Antibody Fv design against a bacterial MoaD-related protein

This site asks a binder to handle two kinds of chemistry at close quarters. A strand presents backbone hydrogen-bonding groups and side chains of both charges, while the helix beside it offers a largely hydrophobic surface. The target is a bacterial molybdopterin cofactor biosynthesis MoaD-related C-terminal domain-containing protein, possibly one domain of it, and the binder is an antibody Fv. Every statement about binding here rests on computed structures and outcomes, with nothing measured at the bench.

Target sequence: MKRLELRNVPAKLIRGYLVSEFGGGEQPDGSVEGEGWVVRFEDGEPVRFGPHTVVPVLFVEIEGSEAGRATAFVIRRSLRGGG

Starting heavy and light chains: VH: EVQLVESGGGLVQPGGSLRLSCAASGYTFLGYRMNWVRQAPGKGLEWVGWIDPATGTTTYAADFKRRFTFSLDTSKSTAYLQMNSLRAEDTAVYYCAKALFRYIISPDGMDVWGQGTLVTVSS VL: DIQMTQSPSSLSASVGDRVTITCSASQDIDGWINWYQQKPGKAPKVLIYFNLFLQSGVPSRFSGSGSGTDFTLTISSLQPEDFATYYCQQTDSSSRTFGQGTKVEIK

Modelled complex:
């Protein structure tokens, strides 16, 4: 299992990439599944900096026989930055 | 072309203070954390910490948290390292280095480094 | 903090040799390890990130392997430009701990 820690990224964005670009199907629990891989999302404790800055934290967990390929996709997609 | 240029190093007495600058160009400054890494003469690399230009959030390695402070001037795409209460063991080349990822905190890496600036703490 | 222990501290090798450098983490780091090369008087440059991803422009003779706490950088056929100091770095936690370095020298 691979675990990524992201911030300032809603799970919806990563789910969208997996569904639209990596052959994933969104599940009722919010996970995304494809051939040999499952991606799960967990909200982490936000990081607080002063009274008006709260940075959301997201954990992305990737499992299965094809988890390496799915992890590479998420990492590669993230190198370009989504805006 | 992505470039990082450190400056502000020099000779300083023990107990003194010094501010280093890291001028960034060629990429979206607000998009990536800026790391500071130091290397004492003849020694290995030591991570000092990072600052996120978008939020101002910081993480320091434990040994530096009380004496070193990161700051920014986003209008100049510049990161600063303020060093206080300097000691001889702070003598090192100080590098800034750009984070690989915009959104990923862990894992991450440092894909572009500056040339470094030497800080010498001596009587 | 996660400690990274590199081995050996230095080695001597000839052009064409297969070189291996190991790095042990004080806890499982999930394969979140980077490898950097540093030549004298220069800033480090990343060779491999996350154990398996070769940085653009880095020759394929460099590779990373390992899992859990034990990781290896391999240079399959050492070239003259590969004489340098190599560092591992864990990126599993918010702290970014380096190994102490391995100097690769001409035999």
């Amino acid at each position: 299992m691979k675990r990524l820690e992201l911030r300032n990224v809603p799970a919806k964005l990563i789910r969208g990439y997996l569904v639209s670009e990596f052959g994933g199907g969104e599940q009722p629990d919010g996970s995304v599944e494809g051939e040999g891989w499952v991606v799960r999302f967990e909200d982490g404790e936000p990081v607080r900096f002063g009274p008006h800055t709260v940075v959301p934290v997201l954990f992305v967990e990737i499992e299965g026989s094809e988890a390496g390929r799915a992890t590479a996709f998420v990492i590669r997609r993230s190198l370009r930055g989504g805006g | 072309e992505v470039q990082l240029v450190e400056s502000g190093g020099g000779l300083v007495q023990p107990g003194g203070s010094l501010r280093l600058s890291c001028a960034a160009s060629g990429y979206t400054f607000l998009g990536y954390r800026m790391n500071w890494v130091r290397q004492a003469p003849g020694k290995g690399l030591e991570w000092v910490g990072w600052i996120d230009p978008a939020t101002g959030t910081t993480t320091y390695a434990a040994d530096f948290k009380r004496r070193f402070t990161f700051s920014l001037d986003t209008s100049k795409s510049t990161a600063y390292l303020q060093m206080n209460s300097l000691r001889a063991e702070d003598t090192a080349v100080y590098y800034c280095a750009k984070a690989l990822f915009r959104y990923i905190i862990s894992p991450d890496g440092m894909d572009v480094w500056g040339q470094g600036t030497l800080v010498t703490v001596s009587s | 903090d996660i400690q990274m222990t590199q081995s050996p501290s230095s080695l001597s090798a000839s052009v064409g040799d297969r070189v291996t450098i190991t790095c042990s983490a004080s806890q499982d780091i999930d394969g979140w390890i980077n490898w950097y090369q540093q030549k004298p008087g220069k800033a480090p440059k990343v060779l491999i990130y996350f154990n398996l991803f070769l940085q653009s422009g880095v020759p394929s003779r460099f590779s990373g392997s390992g899992s859990g706490t034990d990781f290896t950088l391999t240079i399959s056929s050492l070239q003259p430009e590969d004489f340098a100091t190599y560092y591992c770095q864990q990126t599993d936690s918010s702290s970014r701990t380096f190994g102490q370095g391995t100097k690769v020298e001409i035999k």

Residues are numbered sequentially along each chain, without an antibody numbering scheme. Binder residues are marked heavy or light, and all others belong to the target.

In the starting model, heavy CDR-H3 pairs with the backbone of target Glu5 and Arg7 and reaches across to Ile75, Ser78 and Leu79 at the helix. Heavy CDR-H2 meets Arg7 and Phe49, and the light chain covers the target's N-terminus and part of the helix. This design is the first lead, and each round is built on the current lead and compared with it.

Round 1. Heavy I105P replaces a CDR-H3 isoleucine that hydrogen bonds backbone to backbone with target Glu5 and packs against Glu5 and Arg7. Predicted affinity is lower, and the lead is unchanged. The variant cannot be placed reliably on the target, so its contacts are unknown. Proline has no amide hydrogen and restricts the backbone, which probably makes it a poor partner for a strand.

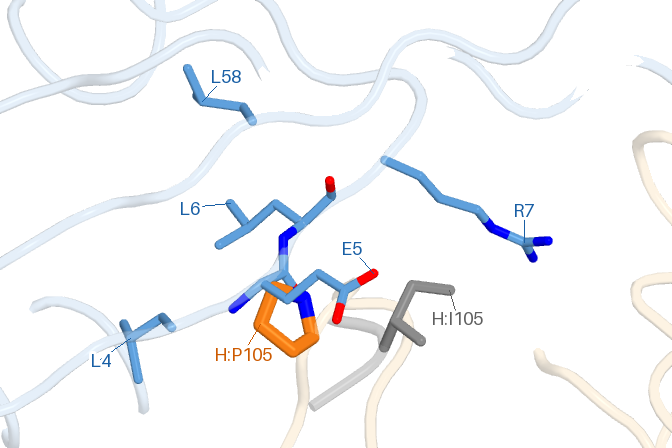
Heavy I105P, with the variant laid onto the earlier design's pose, shows the old side chain in gray, the new one in orange, and target Leu4, Glu5, Leu6, Arg7 and Leu58 in blue. Only one of the repeated predictions is pictured each time, with dashes for its possible hydrogen bonds; the text counts only contacts that most of the models share.

Round 2. Heavy F101I, also in CDR-H3, exchanges a phenylalanine resting on target Ile75 and Leu79 for a branched aliphatic residue. The result is a predicted loss, so phenylalanine stays. Again the model settles on no dependable binding arrangement. Branching close to the backbone may disturb the loop, but there are no contacts to check that idea against.

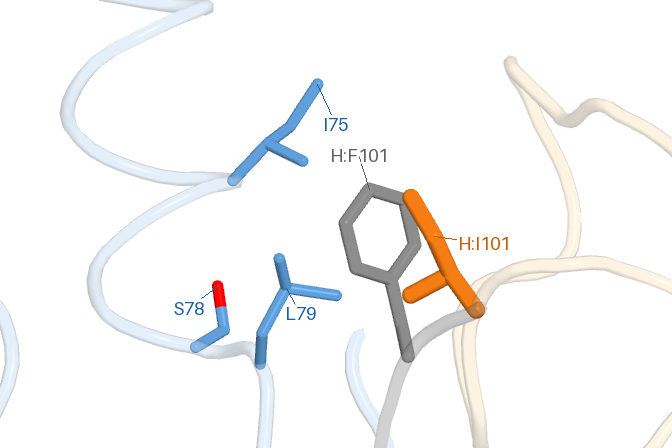
Heavy F101I is shown with target Ile75, Ser78 and Leu79.

Round 3. Heavy G31A in CDR-H1 comes together with heavy D108L in CDR-H3. Neither original residue touches the target consistently. The pair is expected to enhance affinity greatly, and this variant becomes the current lead. Heavy Ala31 now lies against target Phe49, and heavy Leu108 against Ile75.

The pose also shifts. Heavy Ile104 reaches Leu79, heavy Ser106 trades its backbone pairing with Glu5 for a side-chain hydrogen bond to that residue's backbone, and heavy Asp52 comes near the like charge of Glu5. Heavy Pro107 leaves Leu4, and light Asp30 loses its backbone hydrogen bond to Lys2. Covering two hydrophobic patches and removing a carboxylate near one of them is a plausible source of the gain, though the credit cannot be divided between the substitutions.

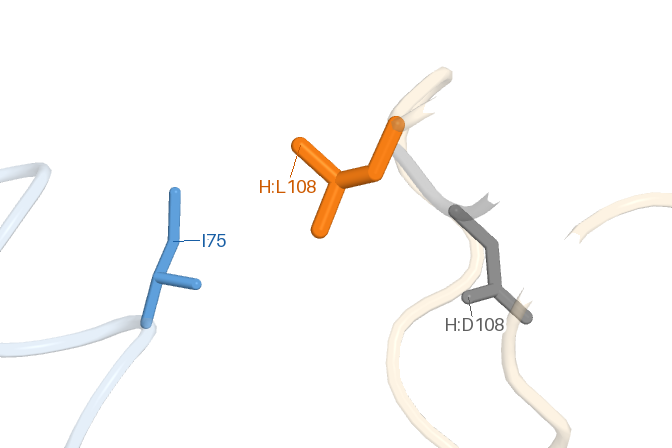
Heavy D108L is shown with target Ile75.

Round 4. Heavy I105P is now combined with heavy P107E. Heavy Ile105 still pairs with the backbone of target Glu5 and packs on Glu5 and Arg7, whereas heavy Pro107 has no persistent contact. Predicted binding is weaker, and neither substitution is kept. Heavy Pro105 touches Glu5 but loses both the hydrogen bond and the Arg7 contact, and heavy Glu107 finds no steady partner. Light Asp30 and Asp92 stop packing on Lys2, although the latter gains a backbone hydrogen bond to it. Broken strand pairing would fit round 1 as well, but the glutamate may contribute.

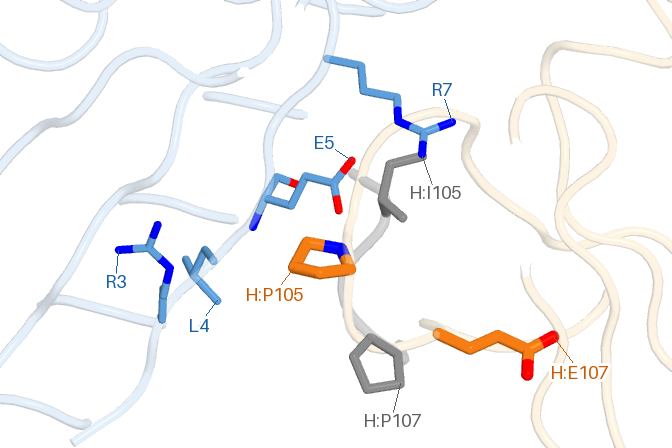
Heavy I105P and heavy P107E are shown with target Arg3, Leu4, Glu5 and Arg7.

Round 5. Heavy I105V shortens the same isoleucine, which engages target Glu5 and Arg7, by one carbon. This brings a predicted gain, and valine is carried forward. Heavy Val105 retains the backbone hydrogen bond and packs on both residues. Elsewhere, heavy Asp52 is no longer close to the like charge of Glu5, while heavy Arg33 loses a salt bridge to Glu5 and light Asp92 its packing on Lys2. Valine suits strand geometry and keeps the amide hydrogen that proline lacks, but these mixed changes do not clearly explain its advantage over isoleucine.

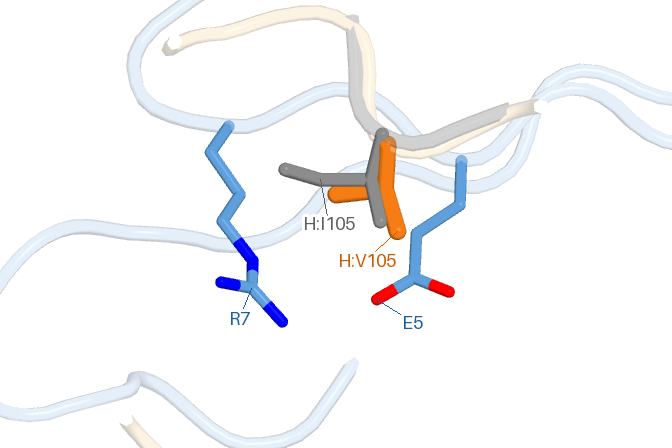
Heavy I105V is shown with target Glu5 and Arg7.

Round 6. Heavy R102P removes a CDR-H3 arginine that has no stable contact with the target. Predicted affinity is essentially unchanged, and the lead keeps its arginine. Heavy Pro102 only grazes target Arg7. The loop apparently tolerates proline here, where there is no hydrogen bond to the target to lose.

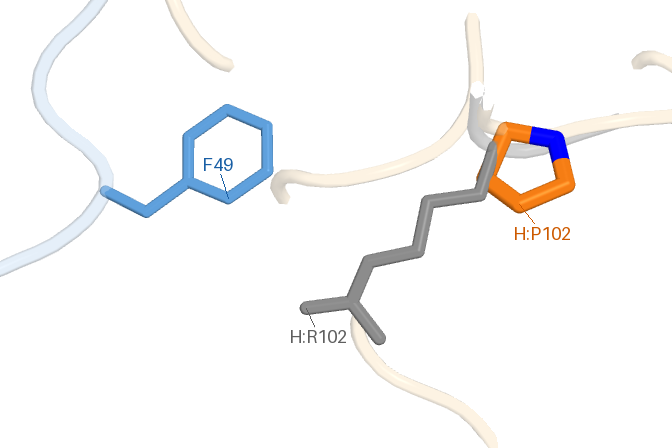
Heavy R102P is shown with target Phe49.

Round 7. Heavy Y103H alters a CDR-H3 tyrosine that pairs with the backbone of target Arg7 and packs on Arg7, Asn8 and Gly82. There is no appreciable predicted gain or loss, and tyrosine is retained. Heavy His103 preserves the backbone pairing and adds a hydrogen bond to the Arg7 backbone, but gives up the tyrosine's packing. The new polar contact may offset the lost surface, or the shared backbone interaction may matter more than either ring.

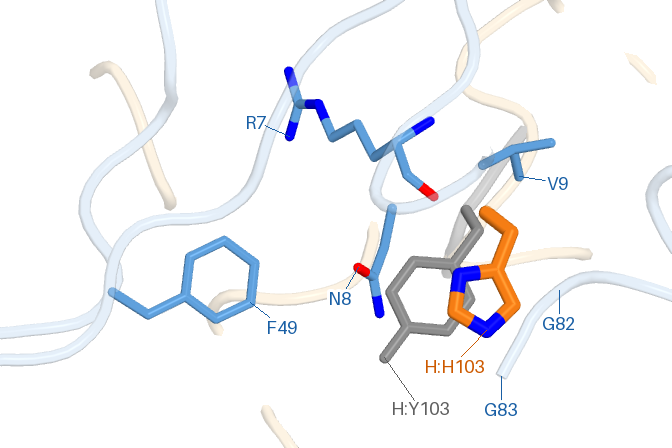
Heavy Y103H is shown with target Arg7, Asn8, Val9, Phe49, Gly82 and Gly83.

Round 8. Light W32M puts methionine in place of a CDR-L1 tryptophan that lies against target Lys2 and Leu4. Predicted binding is much weaker, so the substitution is dropped. Light Met32 reaches only Lys2. Heavy Pro107 picks up Leu4, but light Phe53 comes away from Ala72 and Ile75, and heavy Ser106 loses its hydrogen bond to Glu5. The broad, rigid indole probably both covers Leu4 and helps seat the light chain against the helix, which a flexible side chain does less well.

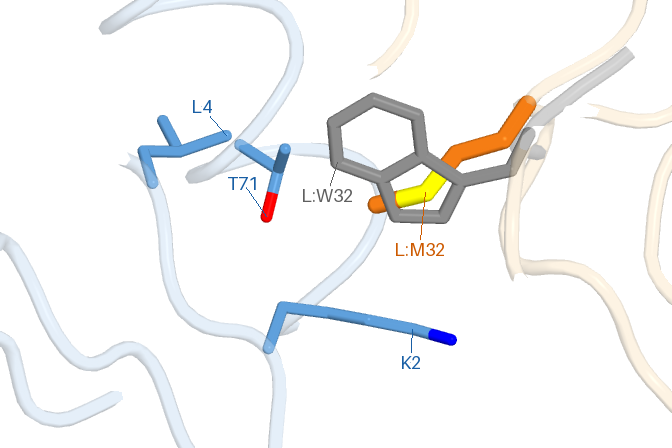
Light W32M is shown with target Lys2, Leu4 and Thr71.

Round 9. Heavy R33Y changes a CDR-H1 arginine that sits near the like charge of target Arg7. The outcome is a large predicted loss, and arginine stays. Heavy Tyr33 makes only glancing contact with Arg7, and light Trp32 gains a contact with Thr71, neither of which explains the drop. The arginine may help position heavy Asp52 or complement the nearby target Glu5, with which it forms a salt bridge before round 5. An apparent repulsion is an unreliable guide to a residue's net contribution.

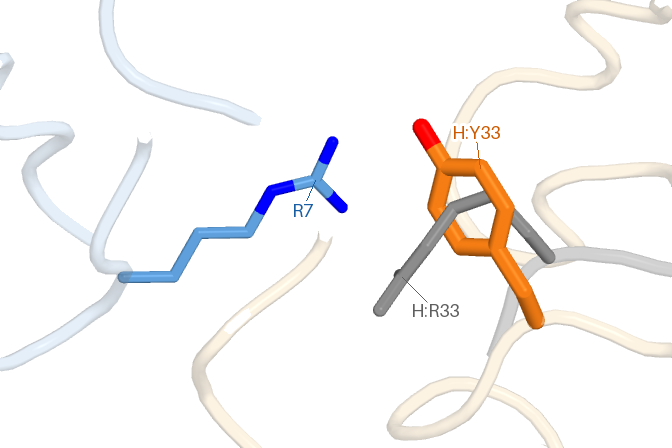
Heavy R33Y is shown with target Arg7.

Round 10. Heavy F101M revisits the CDR-H3 phenylalanine, which in the current lead packs only on target Leu79. The substitution is expected to reduce affinity and is not adopted. Heavy Met101 still contacts Leu79, but heavy Ile104 and the framework residue light Tyr49 no longer do. The cost may lie in how this position affects its neighbours' packing. As with isoleucine, hydrophobicity alone is not enough.

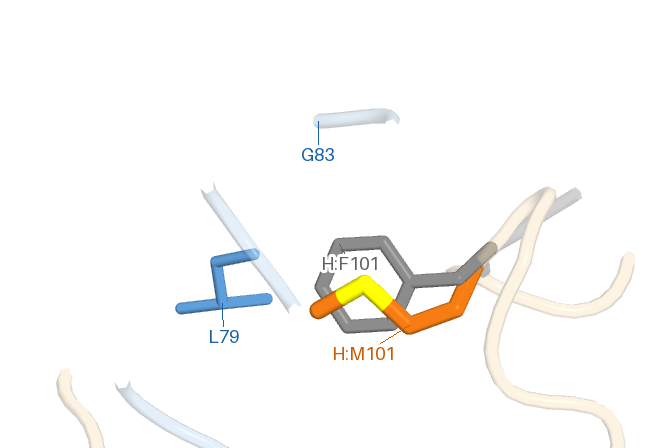
Heavy F101M is shown with target Leu79 and Gly83.

Round 11. Heavy D52Y in CDR-H2 is paired with heavy S106T in CDR-H3. The aspartate forms a salt bridge with target Arg7, and the serine hydrogen bonds to the backbone of Glu5. Predicted affinity is far lower, leaving the lead as it is. No trustworthy complex emerges for this variant. Tyrosine cannot supply the negative charge that complements Arg7, and threonine's extra methyl could crowd the strand, so either or both may be responsible.

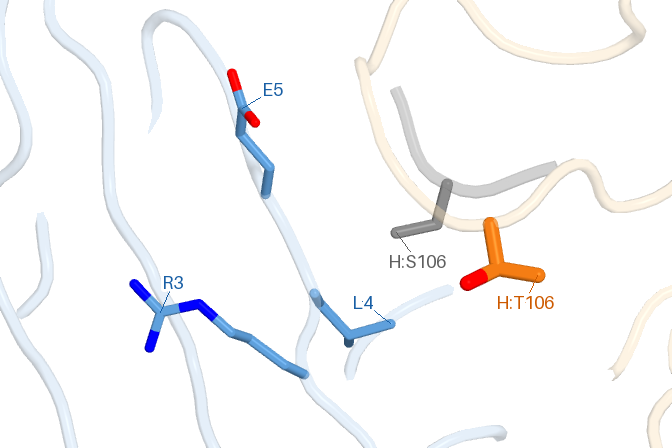
Heavy S106T is shown with target Arg3, Leu4 and Glu5.

Round 12. Heavy I104Y enlarges a CDR-H3 residue nestled among target Leu6, Ile75, Ser78 and Leu79, between strand and helix. A large predicted loss follows, and isoleucine is kept. Heavy Tyr104 still packs on Leu6, Ser78 and Leu79 and even hydrogen bonds to Ser78, while heavy Tyr103 reaches Phe49. The Ile75 contact, however, is gone. This mostly nonpolar recess seems to fit a compact aliphatic group better than a long, flat ring with a polar tip.

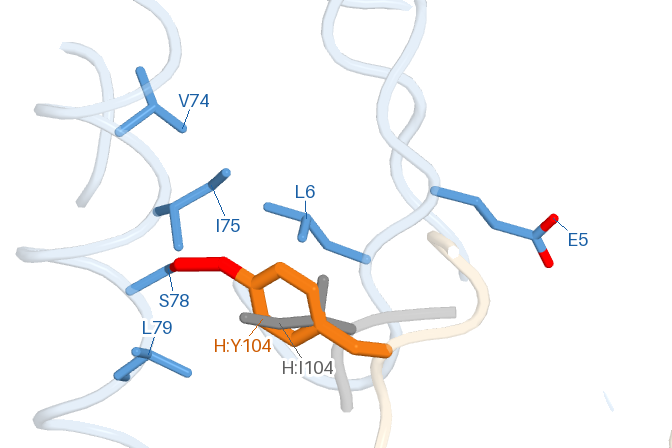
Heavy I104Y is shown with target Glu5, Leu6, Val74, Ile75, Ser78 and Leu79.

Round 13. Heavy D52S and heavy A54F both lie in CDR-H2, where the aspartate pairs with target Arg7 and the alanine rests against Phe49. Together they are expected to reduce affinity sharply, and both are discarded. The variant's position on the target is too uncertain to read contacts from. Removing the Arg7 salt bridge is common to this round and round 11, which points toward heavy Asp52. It is never changed alone, however, and a phenylalanine might also crowd Phe49.

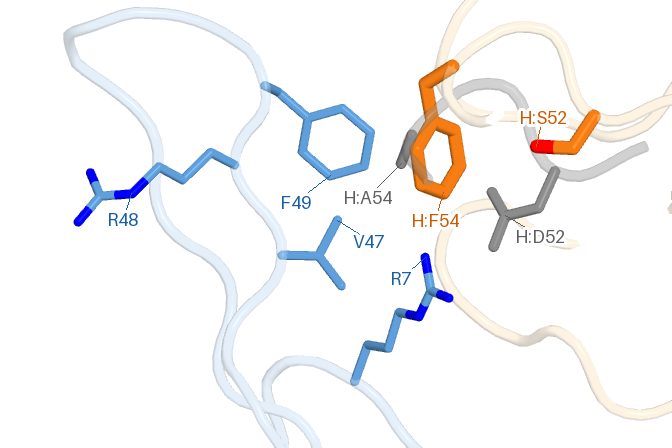
Heavy A54F and heavy D52S are shown with target Arg7, Val47, Arg48 and Phe49.

Round 14. Heavy L30M swaps a CDR-H1 leucine that packs on target Phe49 for an unbranched residue of similar size. Predicted binding holds about level, and leucine remains in the lead. Heavy Met30 just brushes Phe49. Close packing from this position seems dispensable, perhaps because heavy Ala31 and Ala54 also border that ring.

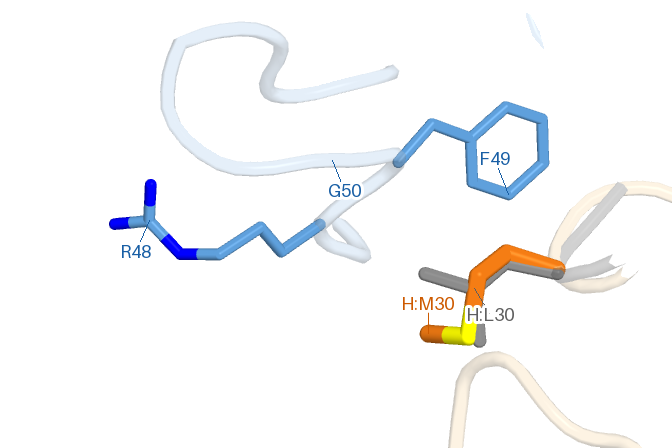
Heavy L30M is shown with target Arg48, Phe49 and Gly50.

Round 15. Heavy F101S replaces the phenylalanine on target Leu79 with a small polar residue. Predicted affinity is higher, and the variant becomes the current lead. Heavy Ser101 makes only marginal contact with Leu79, while heavy Tyr103 exchanges its packing on Arg7 for packing on Val9. Since isoleucine and methionine both fare worse than phenylalanine in their rounds, there is no simple trend with size. Serine may let the loop settle more comfortably than any of these hydrophobic residues, but the contacts do not establish why it helps.

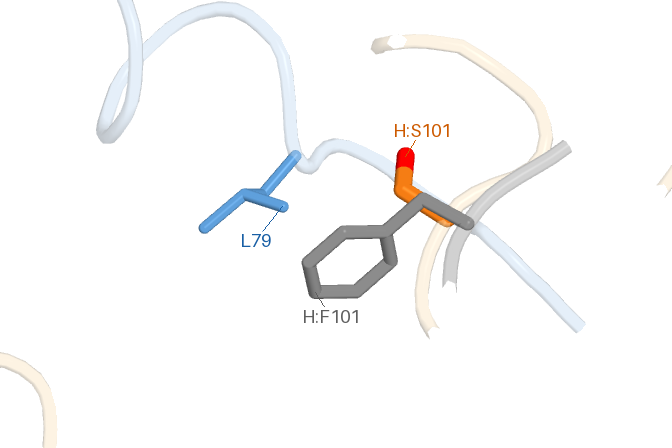
Heavy F101S is shown with target Leu79.

Round 16. Light T91W introduces a large ring in CDR-L3, at a threonine that only skims target Met1. Predicted binding is far weaker, and the lead is retained. Light Trp91 makes no lasting contact with the target, so the interface contacts offer little explanation. This position often lies near the junction of the two antibody chains, where extra bulk could disturb the packing that supports CDR-H3.

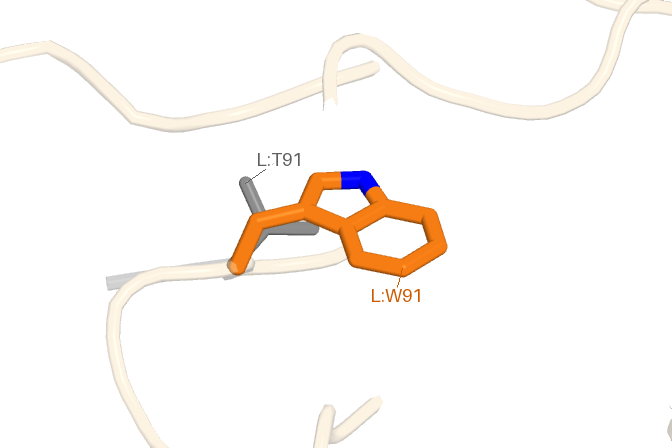
Light T91W is shown, with no target residue close enough to be drawn.

Round 17. Heavy L108P replaces the CDR-H3 leucine that packs on target Ile75. The predicted loss is large, so leucine stays. Heavy Pro108 has no steady hold on the target. Heavy Ser106 reverts to backbone pairing with Glu5, heavy Arg33 regains its salt bridge to Glu5, and light Asp92 packs on Lys2 again, without making up the difference. Together with round 3, this suggests that covering Ile75 matters, although proline may also distort the loop.

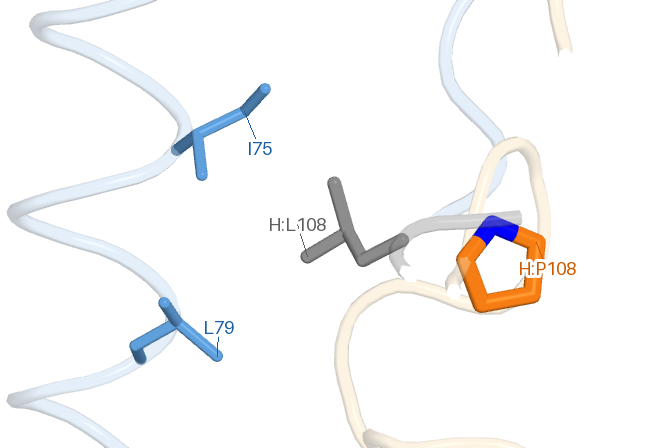
Heavy L108P is shown with target Ile75 and Leu79.

The best design overall is the lead from round 15, which carries heavy G31A, F101S, I105V and D108L with an unchanged light chain. Its interface is modelled with confidence, and its predicted binding is much stronger than that of the starting design.

Final heavy and light chains: VH: EVQLVESGGGLVQPGGSLRLSCAASGYTFLAYRMNWVRQAPGKGLEWVGWIDPATGTTTYAADFKRRFTFSLDTSKSTAYLQMNSLRAEDTAVYYCAKALSRYIVSPLGMDVWGQGTLVTVSS VL: DIQMTQSPSSLSASVGDRVTITCSASQDIDGWINWYQQKPGKAPKVLIYFNLFLQSGVPSRFSGSGSGTDFTLTISSLQPEDFATYYCQQTDSSSRTFGQGTKVEIK

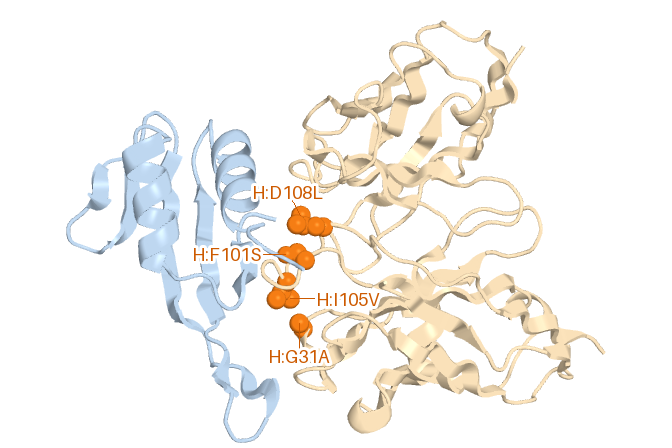
The whole final complex is shown with the target in pale blue, the binder in pale orange, and the side chains that differ from the start as orange spheres.

Along the target's strand, the predictions favor a CDR-H3 that pairs with the backbone of Glu5 and Arg7. Valine is the preferred residue tried at heavy 105, and tyrosine or histidine serves at heavy 103. Around Arg7 they favor keeping heavy Arg33 and, on less direct evidence, the carboxylate of heavy Asp52.

On the hydrophobic surfaces, they favor aliphatic side chains at heavy 104, between Leu6 and the helix, and at heavy 108, against Ile75. The broad ring of light Trp32 is preferred over Leu4, while a small serine does best at heavy 101. Light Tyr49, Phe50 and Phe53 line the helix and heavy Ala31 and Ala54 meet Phe49 in the final model, though their individual contributions are untested.

The predictions argue against proline at heavy 105 or 108, isoleucine or methionine at heavy 101, methionine at light 32, and the aromatic replacements tried at heavy 33, heavy 104 and light 91. Overall, they favor intact strand pairing flanked by closely fitted nonpolar side chains, with no reward for bulk alone.